# Side-chain preferences of a minibinder for an ArsR-family regulator

The binding site on this ArsR-family transcriptional regulator from Betaproteobacteria poses a mixed chemical problem. Its helices display aromatic and aliphatic side chains interspersed with acidic and basic ones, so a binder must cover nonpolar surface while accommodating the charges around it. All structures and outcomes here are computed, with binding judged from modelled interfaces and not from experiment.

Target sequence: MSELFEEVANYFSLLCEPTRLKILYAVCNGERSVGDIVNEVESTQANVSRQINMLYRAKILARRKEGTQVYYRVDDEKTVDLCKAVCGRVAAQIGMPSPVVQLPVVAPKRRVAAR

Starting binder sequence: GNPEVKEAAKVLIPMFKTTAKTLGLEVAILLVEAIVDRIEKNFDSEKAKELIAILEGYADELKEELKNN

In silico complex, binder last:
Amino acid sequence: MSELFEEVANYFSLLCEPTRLKILYAVCNGERSVGDIVNEVESTQANVSRQINMLYRAKILARRKEGTQVYYRVDDEKTVDLCKAVCGRVAAQIGMPSPVVQLPVVAPKRRVAAR
Amino acid sequence: GNPEVKEAAKVLIPMFKTTAKTLGLEVAILLVEAIVDRIEKNFDSEKAKELIAILEGYADELKEELKNN
Repeated sequence: MSELFEEVANYFSLLCEPTRLKILYAVCNGERSVGDIVNEVESTQANVSRQINMLYRAKILARRKEGTQVYYRVDDEKTVDLCKAVCGRVAAQIGMPSPVVQLPVVAPKRRVAAR
Repeated sequence: GNPEVKEAAKVLIPMFKTTAKTLGLEVAILLVEAIVDRIEKNFDSEKAKELIAILEGYADELKEELKNN
């Protein structure tokens, strides 16, 4: 198997995990602190941190430190757009509201000083 | 072309066609573009450039199909 197939397979494996998909939705409209992501994803902080780190190492998320706080934002917009589109199509197929509808269009809260 | 690049395209393009049939042309286009971006970010080789060109050509075909449907 070529190196290209391994990289493509690794890409799909990054997306084949429900917690990571929820994390992408949590940050899709603006940067979020780890605490805010944990609250939205409804998983343990340890699990969320592990999944965020996988997305960060894969350059799907970027991060910024401010004092003791770490904020994550989308780095790979095409991947996030794909995930939103897939989730929207699946939600329609099974008669559920789109996850985008469940995540307000309004930008997530941020500390003003974080800018 | 490079036989490894042709083999990669022979595997990936049917997957994109299945995605288009199952989830629609818009999702298939987004998938192709996301994979192109990942290859571009992680590889800087003539093989990668050749594969990207093939996949971008396929994305253009899907975009034309979307306009006509």

The binder has 69 residues and three helices. Helix 1 rests against target F5 and F12 and reaches target R89 and Q93. Helix 2 runs past target A85, L82, K78 and Y11, while the following loop and helix 3 meet the target's N-terminal end. Each variant is made from, and compared with, the best design so far, called the reference. Residues belong to the binder unless labelled as the target's.

## 1. L30→H and N42→F

Both positions lie in helix 2. L30 packs against target D81 and L82, and N42 lies against target E7 and hydrogen-bonds to it. For this variant, the predicted affinity improves, and it becomes the reference.

H30 keeps the leucine's contacts and adds target A85, whereas F42 loses the hydrogen bond and only grazes target E7 and A58. Nearby, E33 gains a salt bridge with target K78, and A34 meets target L82. A polar ring may suit the boundary between an aspartate and nonpolar residues, although neither mutation is tested alone.

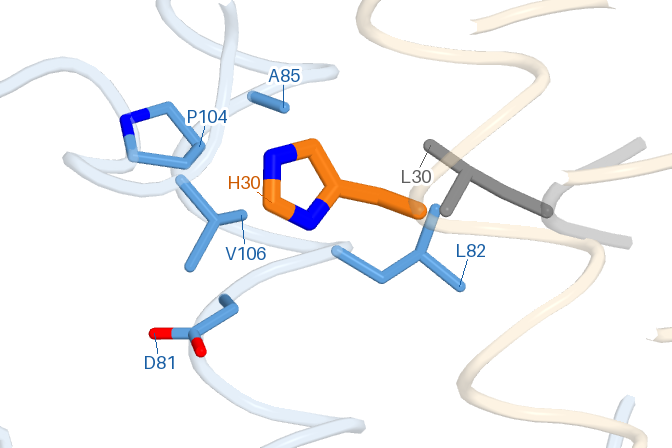
L30→H, with the old side chain in gray, the new one in orange, and target residues including D81, L82 and A85 in blue. Here and below, any dashes link polar atoms that lie close in one sampled model; a bond that most other predictions lack is treated as absent in the text.

## 2. E4→N and F43→Y

E4 in helix 1 brushes target M1, while F43, in the loop after helix 2, lies against target E3, L4 and E7. With these mutations, the binder is predicted to rank below the reference.

N4 remains marginal, and Y43 retains only target E7. The added hydroxyl may shift the ring away from target L4, though a cost from N4 cannot be excluded.

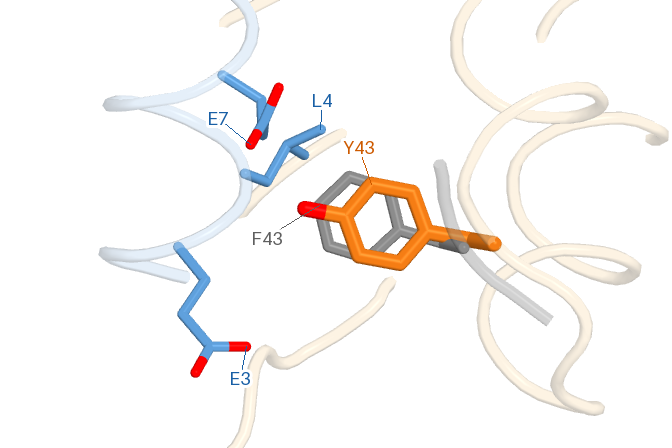
F43→Y beside target E3, L4 and E7.

## 3. K10→R and F42→V

K10 in helix 1 has no persistent target contact, and F42 lightly touches target E7 and A58. Against the reference, this variant roughly ties on predicted affinity and is not retained.

R10 is also unengaged, V42 packs against target E7, and the salt bridge from E33 to target K78 disappears. Position 42 appears not to need an aromatic ring.

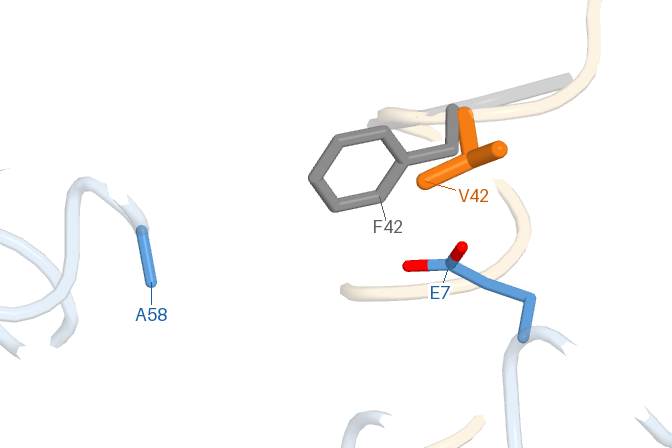
F42→V with target E7 and A58.

## 4. F42→R

A single mutation puts a positive charge in place of the ring that skims target E7 and A58. In the model, F42→R leaves the stability of the complex essentially unchanged, so F42 stays.

R42 packs against target E7 and forms a salt bridge with it, while E33 again loses target K78. These changes may offset each other, or ion pairs at the edge of the site may contribute little because water competes for them.

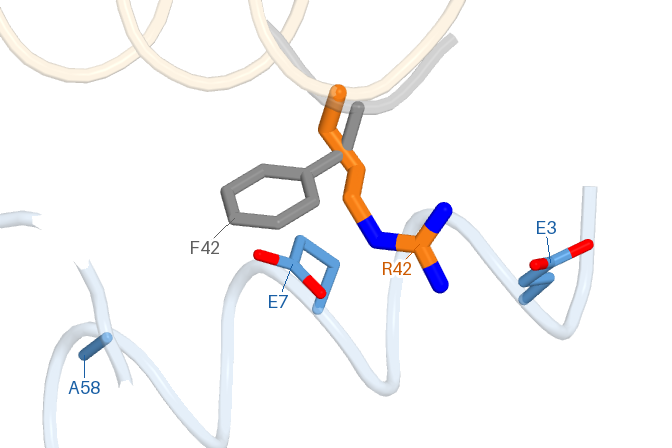
F42→R near target E3, E7 and A58.

## 5. F43→A and K47→D

F43 covers target E3, L4 and E7, and K47 in helix 3 rests on target M1. The pair is likely a setback for predicted binding.

A43 makes no lasting contact, and D47 only brushes target M1. Both replacements are shorter, so lost packing around the target's N-terminal end is a plausible cause, with each mutation's share unresolved.

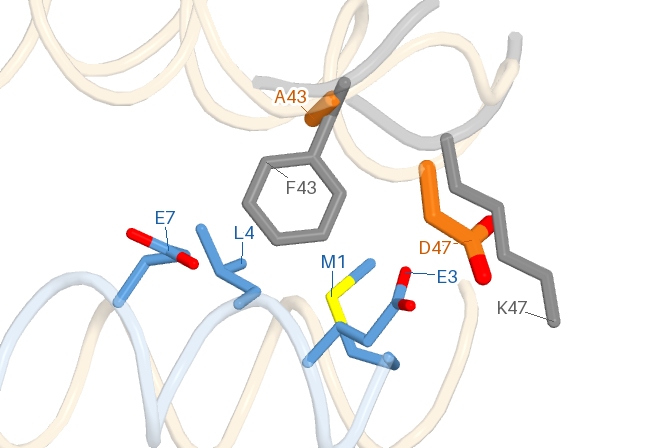
F43→A and K47→D with target M1, E3, L4 and E7.

## 6. E4→H and L12→V

In helix 1, E4 grazes target M1 and L12 packs against target F5. The computed outcome is a loss of binding to the target.

H4 is as peripheral as the glutamate, and V12 scarcely reaches target F5. New packing of F42 against target E7 and K59 does not compensate. Valine is probably too short and also favors helices less than leucine, but the effect of H4 is not separated.

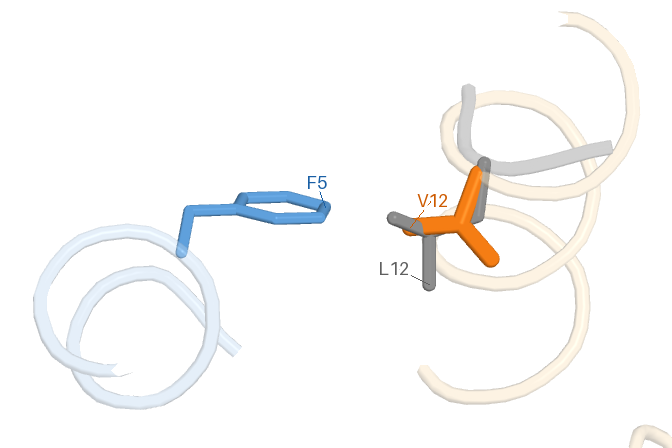
L12→V next to target F5.

## 7. A8→G and A34→E

A8 in helix 1 contacts target F5, and A34 in helix 2 sits against target K78 and L82. For this variant, the predicted affinity declines sharply.

No reliable binding arrangement emerges, so new contacts cannot be assigned. Glycine may loosen helix 1 while removing a methyl group from the interface, and glutamate may force a bulky, charged group against target L82. Either could be responsible.

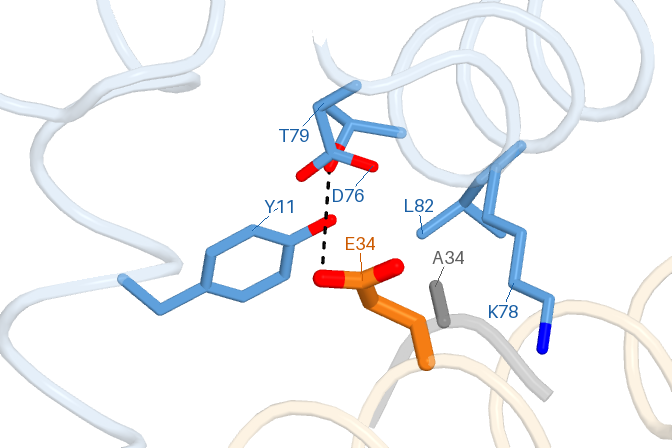
A34→E among target Y11, D76, K78, T79 and L82.

## 8. L51→F and L66→V

In helix 3, L51 packs against target L4, whereas L66 has no sustained target contact. With these mutations, the binder is expected to rank alongside the reference, which is kept.

F51 touches target M1 as well as L4, and V66 remains unengaged. Elsewhere, A8 reaches target M1, R38 forms a salt bridge with target E7, and F42 packs against that same glutamate. Position 51 seems to have room for a ring, but the extra contacts bring no evident advantage.

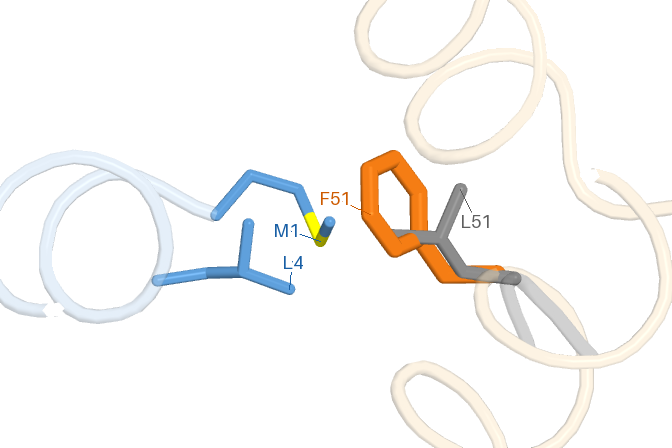
L51→F with target M1 and L4.

## 9. A34→V and K47→R

A34 lies against target K78 and L82, and K47 against target M1. Compared with the reference, this variant loses on predicted affinity.

V34 keeps the alanine's partners and adds target Y11, but R47 makes only slight contact with target M1, and E33 loses its salt bridge to target K78. A branched side chain may crowd the close approach of helix 2. Weaker packing at position 47 is an alternative explanation.

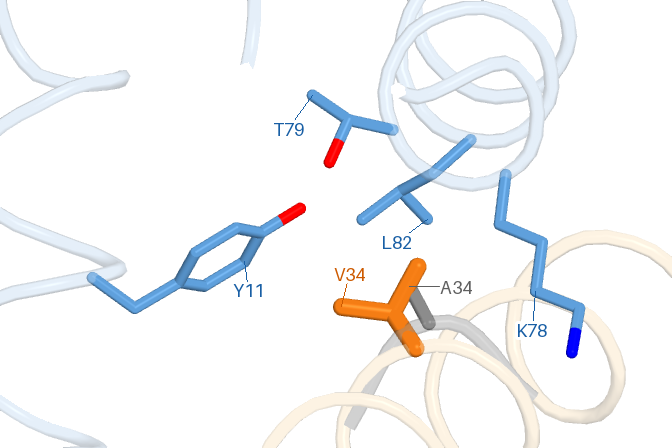
A34→V with target Y11, K78, T79 and L82.

## 10. I35→P and N69→R

I35, within helix 2, packs against target F12, and the C-terminal N69 makes no regular contact. These mutations are predicted to destabilize the complex severely.

The binder cannot be placed on the target with confidence. Proline is the likelier cause, since it lacks the backbone amide hydrogen needed within a helix and replaces a central hydrophobic contact.

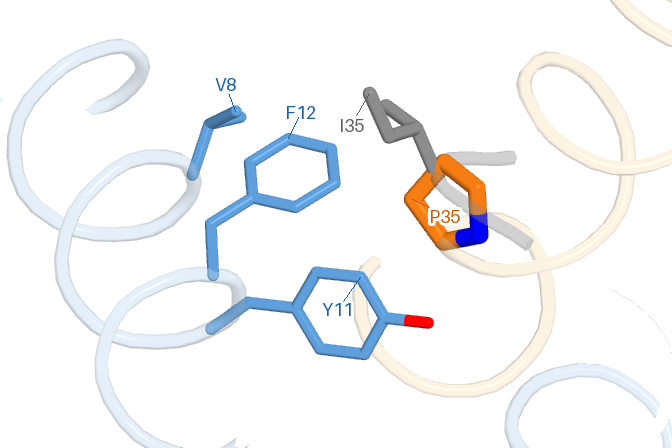
I35→P near target V8, Y11 and F12.

## 11. L66→I

This mutation exchanges leucine for its isomer at a helix 3 position with no stable target contact. L66→I is likely neutral for predicted binding and is not carried forward.

I66 likewise has no steady partner, which fits the lack of effect. R38 and F42 gain contacts with target E7 while E33 loses target K78, suggesting that these interactions shift readily with little consequence.

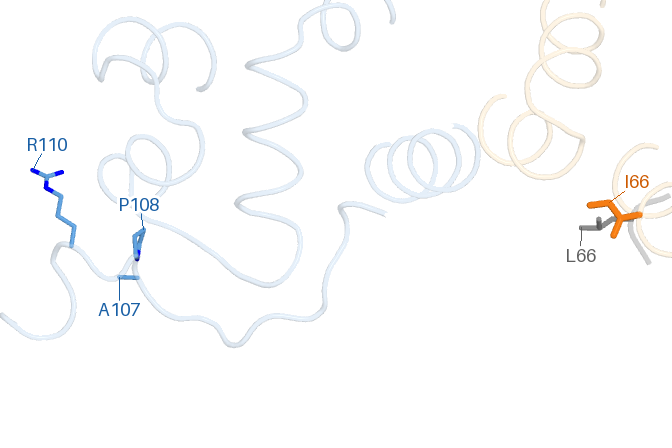
L66→I with target A107, P108 and R110.

## 12. L31→I and L66→F

L31 in helix 2 packs against both target F12 and L82, while L66 lies outside the persistent interface. The modelled outcome is a large loss of binding.

The model yields no dependable complex. Because position 66 tolerates valine and isoleucine, suspicion falls on I31, whose branch near the backbone may fit poorly against the target. However, the larger F66 could also disturb the binder's own fold.

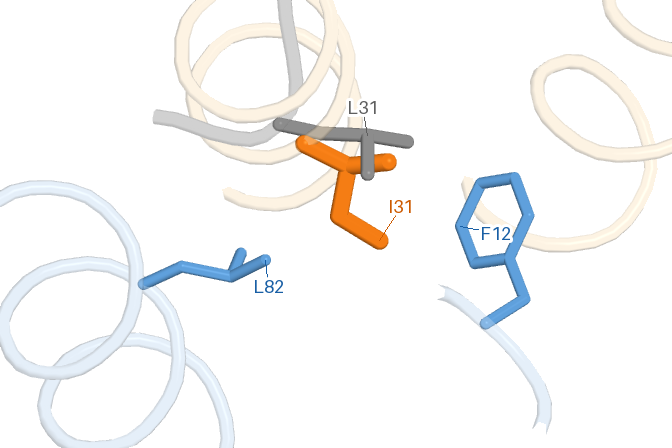
L31→I beside target F12 and L82.

## 13. L23→K and L66→M

L23 in helix 1 packs against target R89 and makes a backbone hydrogen bond with it, and L66 has no lasting contact. For this variant, the predicted affinity holds steady, and the reference stands.

K23 preserves both interactions and adds a hydrogen bond to target Q93. M66 stays unengaged, while R38 and F42 again pick up target E7. Lysine's aliphatic stem can apparently substitute for leucine here, and the backbone bond does not require a particular side chain.

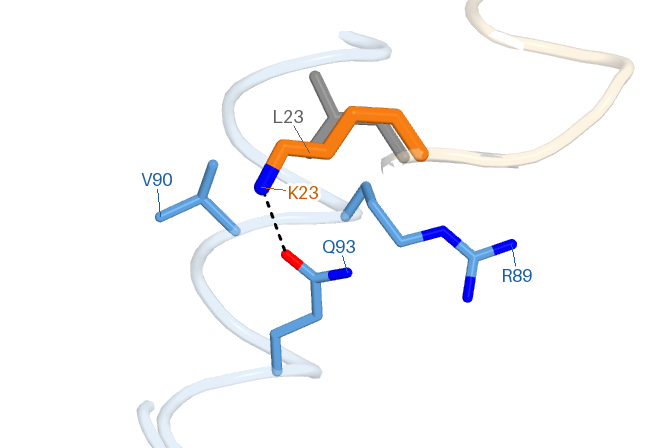
L23→K with target R89, V90 and Q93.

## 14. D37→N

D37 in helix 2 packs against target K78 and lies close to the like-charged target D76. With D37→N, the binder is predicted to rank far above the reference and replaces it.

N37 keeps the packing and hydrogen-bonds to target D76. K41 gains a salt bridge with target D75, and R38 and F42 engage target E7, although these E7 contacts also appear in neutral variants. The gain most plausibly comes from replacing a repelled carboxylate with an amide of similar size that can donate a hydrogen bond.

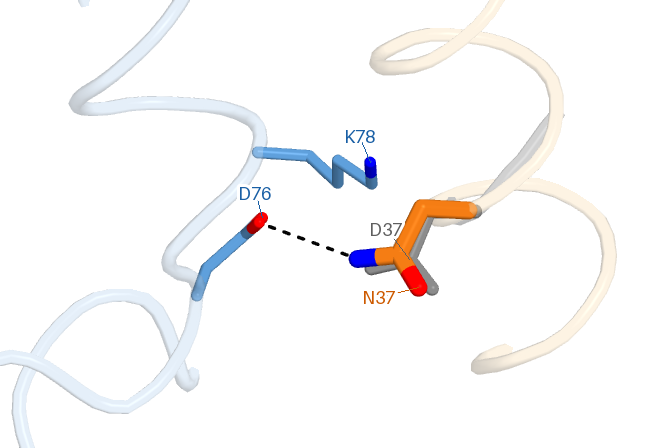
D37→N with target D76 and K78.

## 15. V11→I and P14→S

In helix 1, V11 packs against target F5, and P14 has no consistent target contact. Against the reference, this variant wins on predicted affinity, and both mutations are carried forward.

I11 still contacts target F5, S14 remains unengaged, and K41 gains a hydrogen bond to the backbone of target K59. Isoleucine may cover the ring more fully, and removing proline may regularize helix 1. The contacts do not distinguish these explanations.

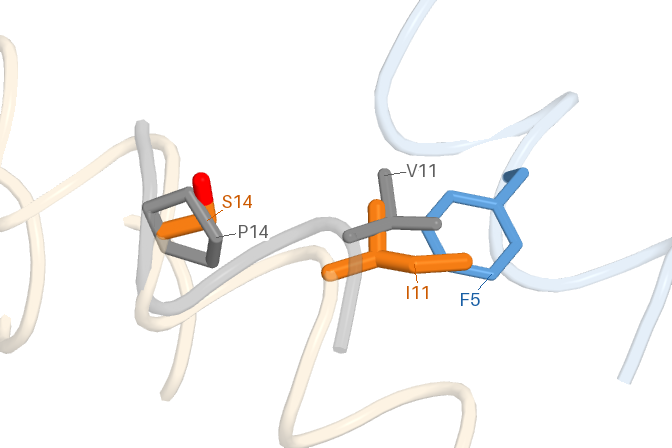
V11→I and P14→S, shown with target F5.

## 16. L31→Y

This mutation puts a phenol ring in place of the leucine that spans target F12 and L82. L31→Y is computed to destabilize the complex strongly and is discarded.

Y31 keeps target F12 but loses target L82, and K41 loses its hydrogen bond to the backbone of target K59. The larger, more polar side chain probably shifts helix 2. Together with variant 12, this suggests that the site selects for leucine's shape.

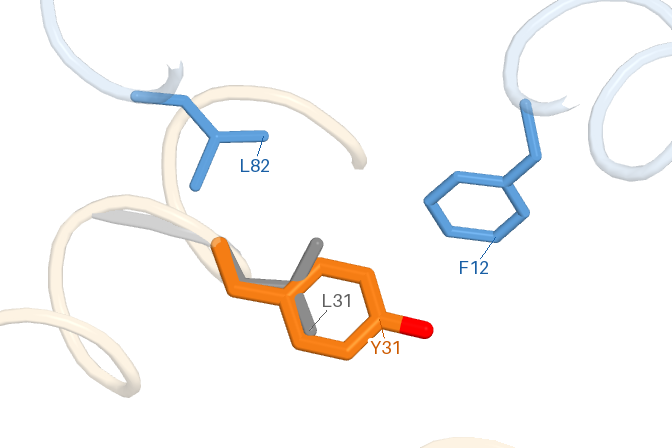
L31→Y with target F12 and L82, the old binder superimposed on the new pose.

## The final design and what the target favors

The best design is variant 15, which combines V11→I, P14→S, L30→H, D37→N and N42→F. Its interface is modelled with confidence, and its predicted binding is far better than that of the starting binder.

Final binder sequence: GNPEVKEAAKILISMFKTTAKTLGLEVAIHLVEAIVNRIEKFFDSEKAKELIAILEGYADELKEELKNN

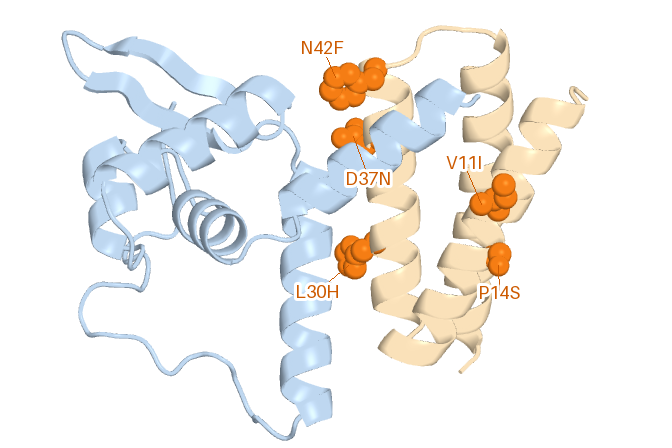
The final complex, with the target in pale blue, the binder in pale orange, and side chains that differ from the start as orange spheres.

The predictions favor a closely fitted hydrophobic center: leucine at 31 against target F12 and L82, isoleucine at 35 against target Y11 and F12, and a small alanine at 34. Target F5 is best covered by A8, I11 and L12, and the target's N-terminal end by F43, K47 and a large hydrophobic residue at 51. Most of these preferences rest on paired mutations and are correspondingly tentative.

At the polar border, the clearest predicted preference is a neutral hydrogen-bond donor at 37, facing target D76. Histidine fits at 30, and the basic R38 and K41 complement target E7, D76 and D75. Positions 23, 42 and 66 tolerate some variety, and additional peripheral contacts do not reliably help. The models argue against an acid beside target D76, tyrosine at 31, and probably also against bulk at 34, shortened side chains at 12 or 43, and glycine or proline within the contacting helices.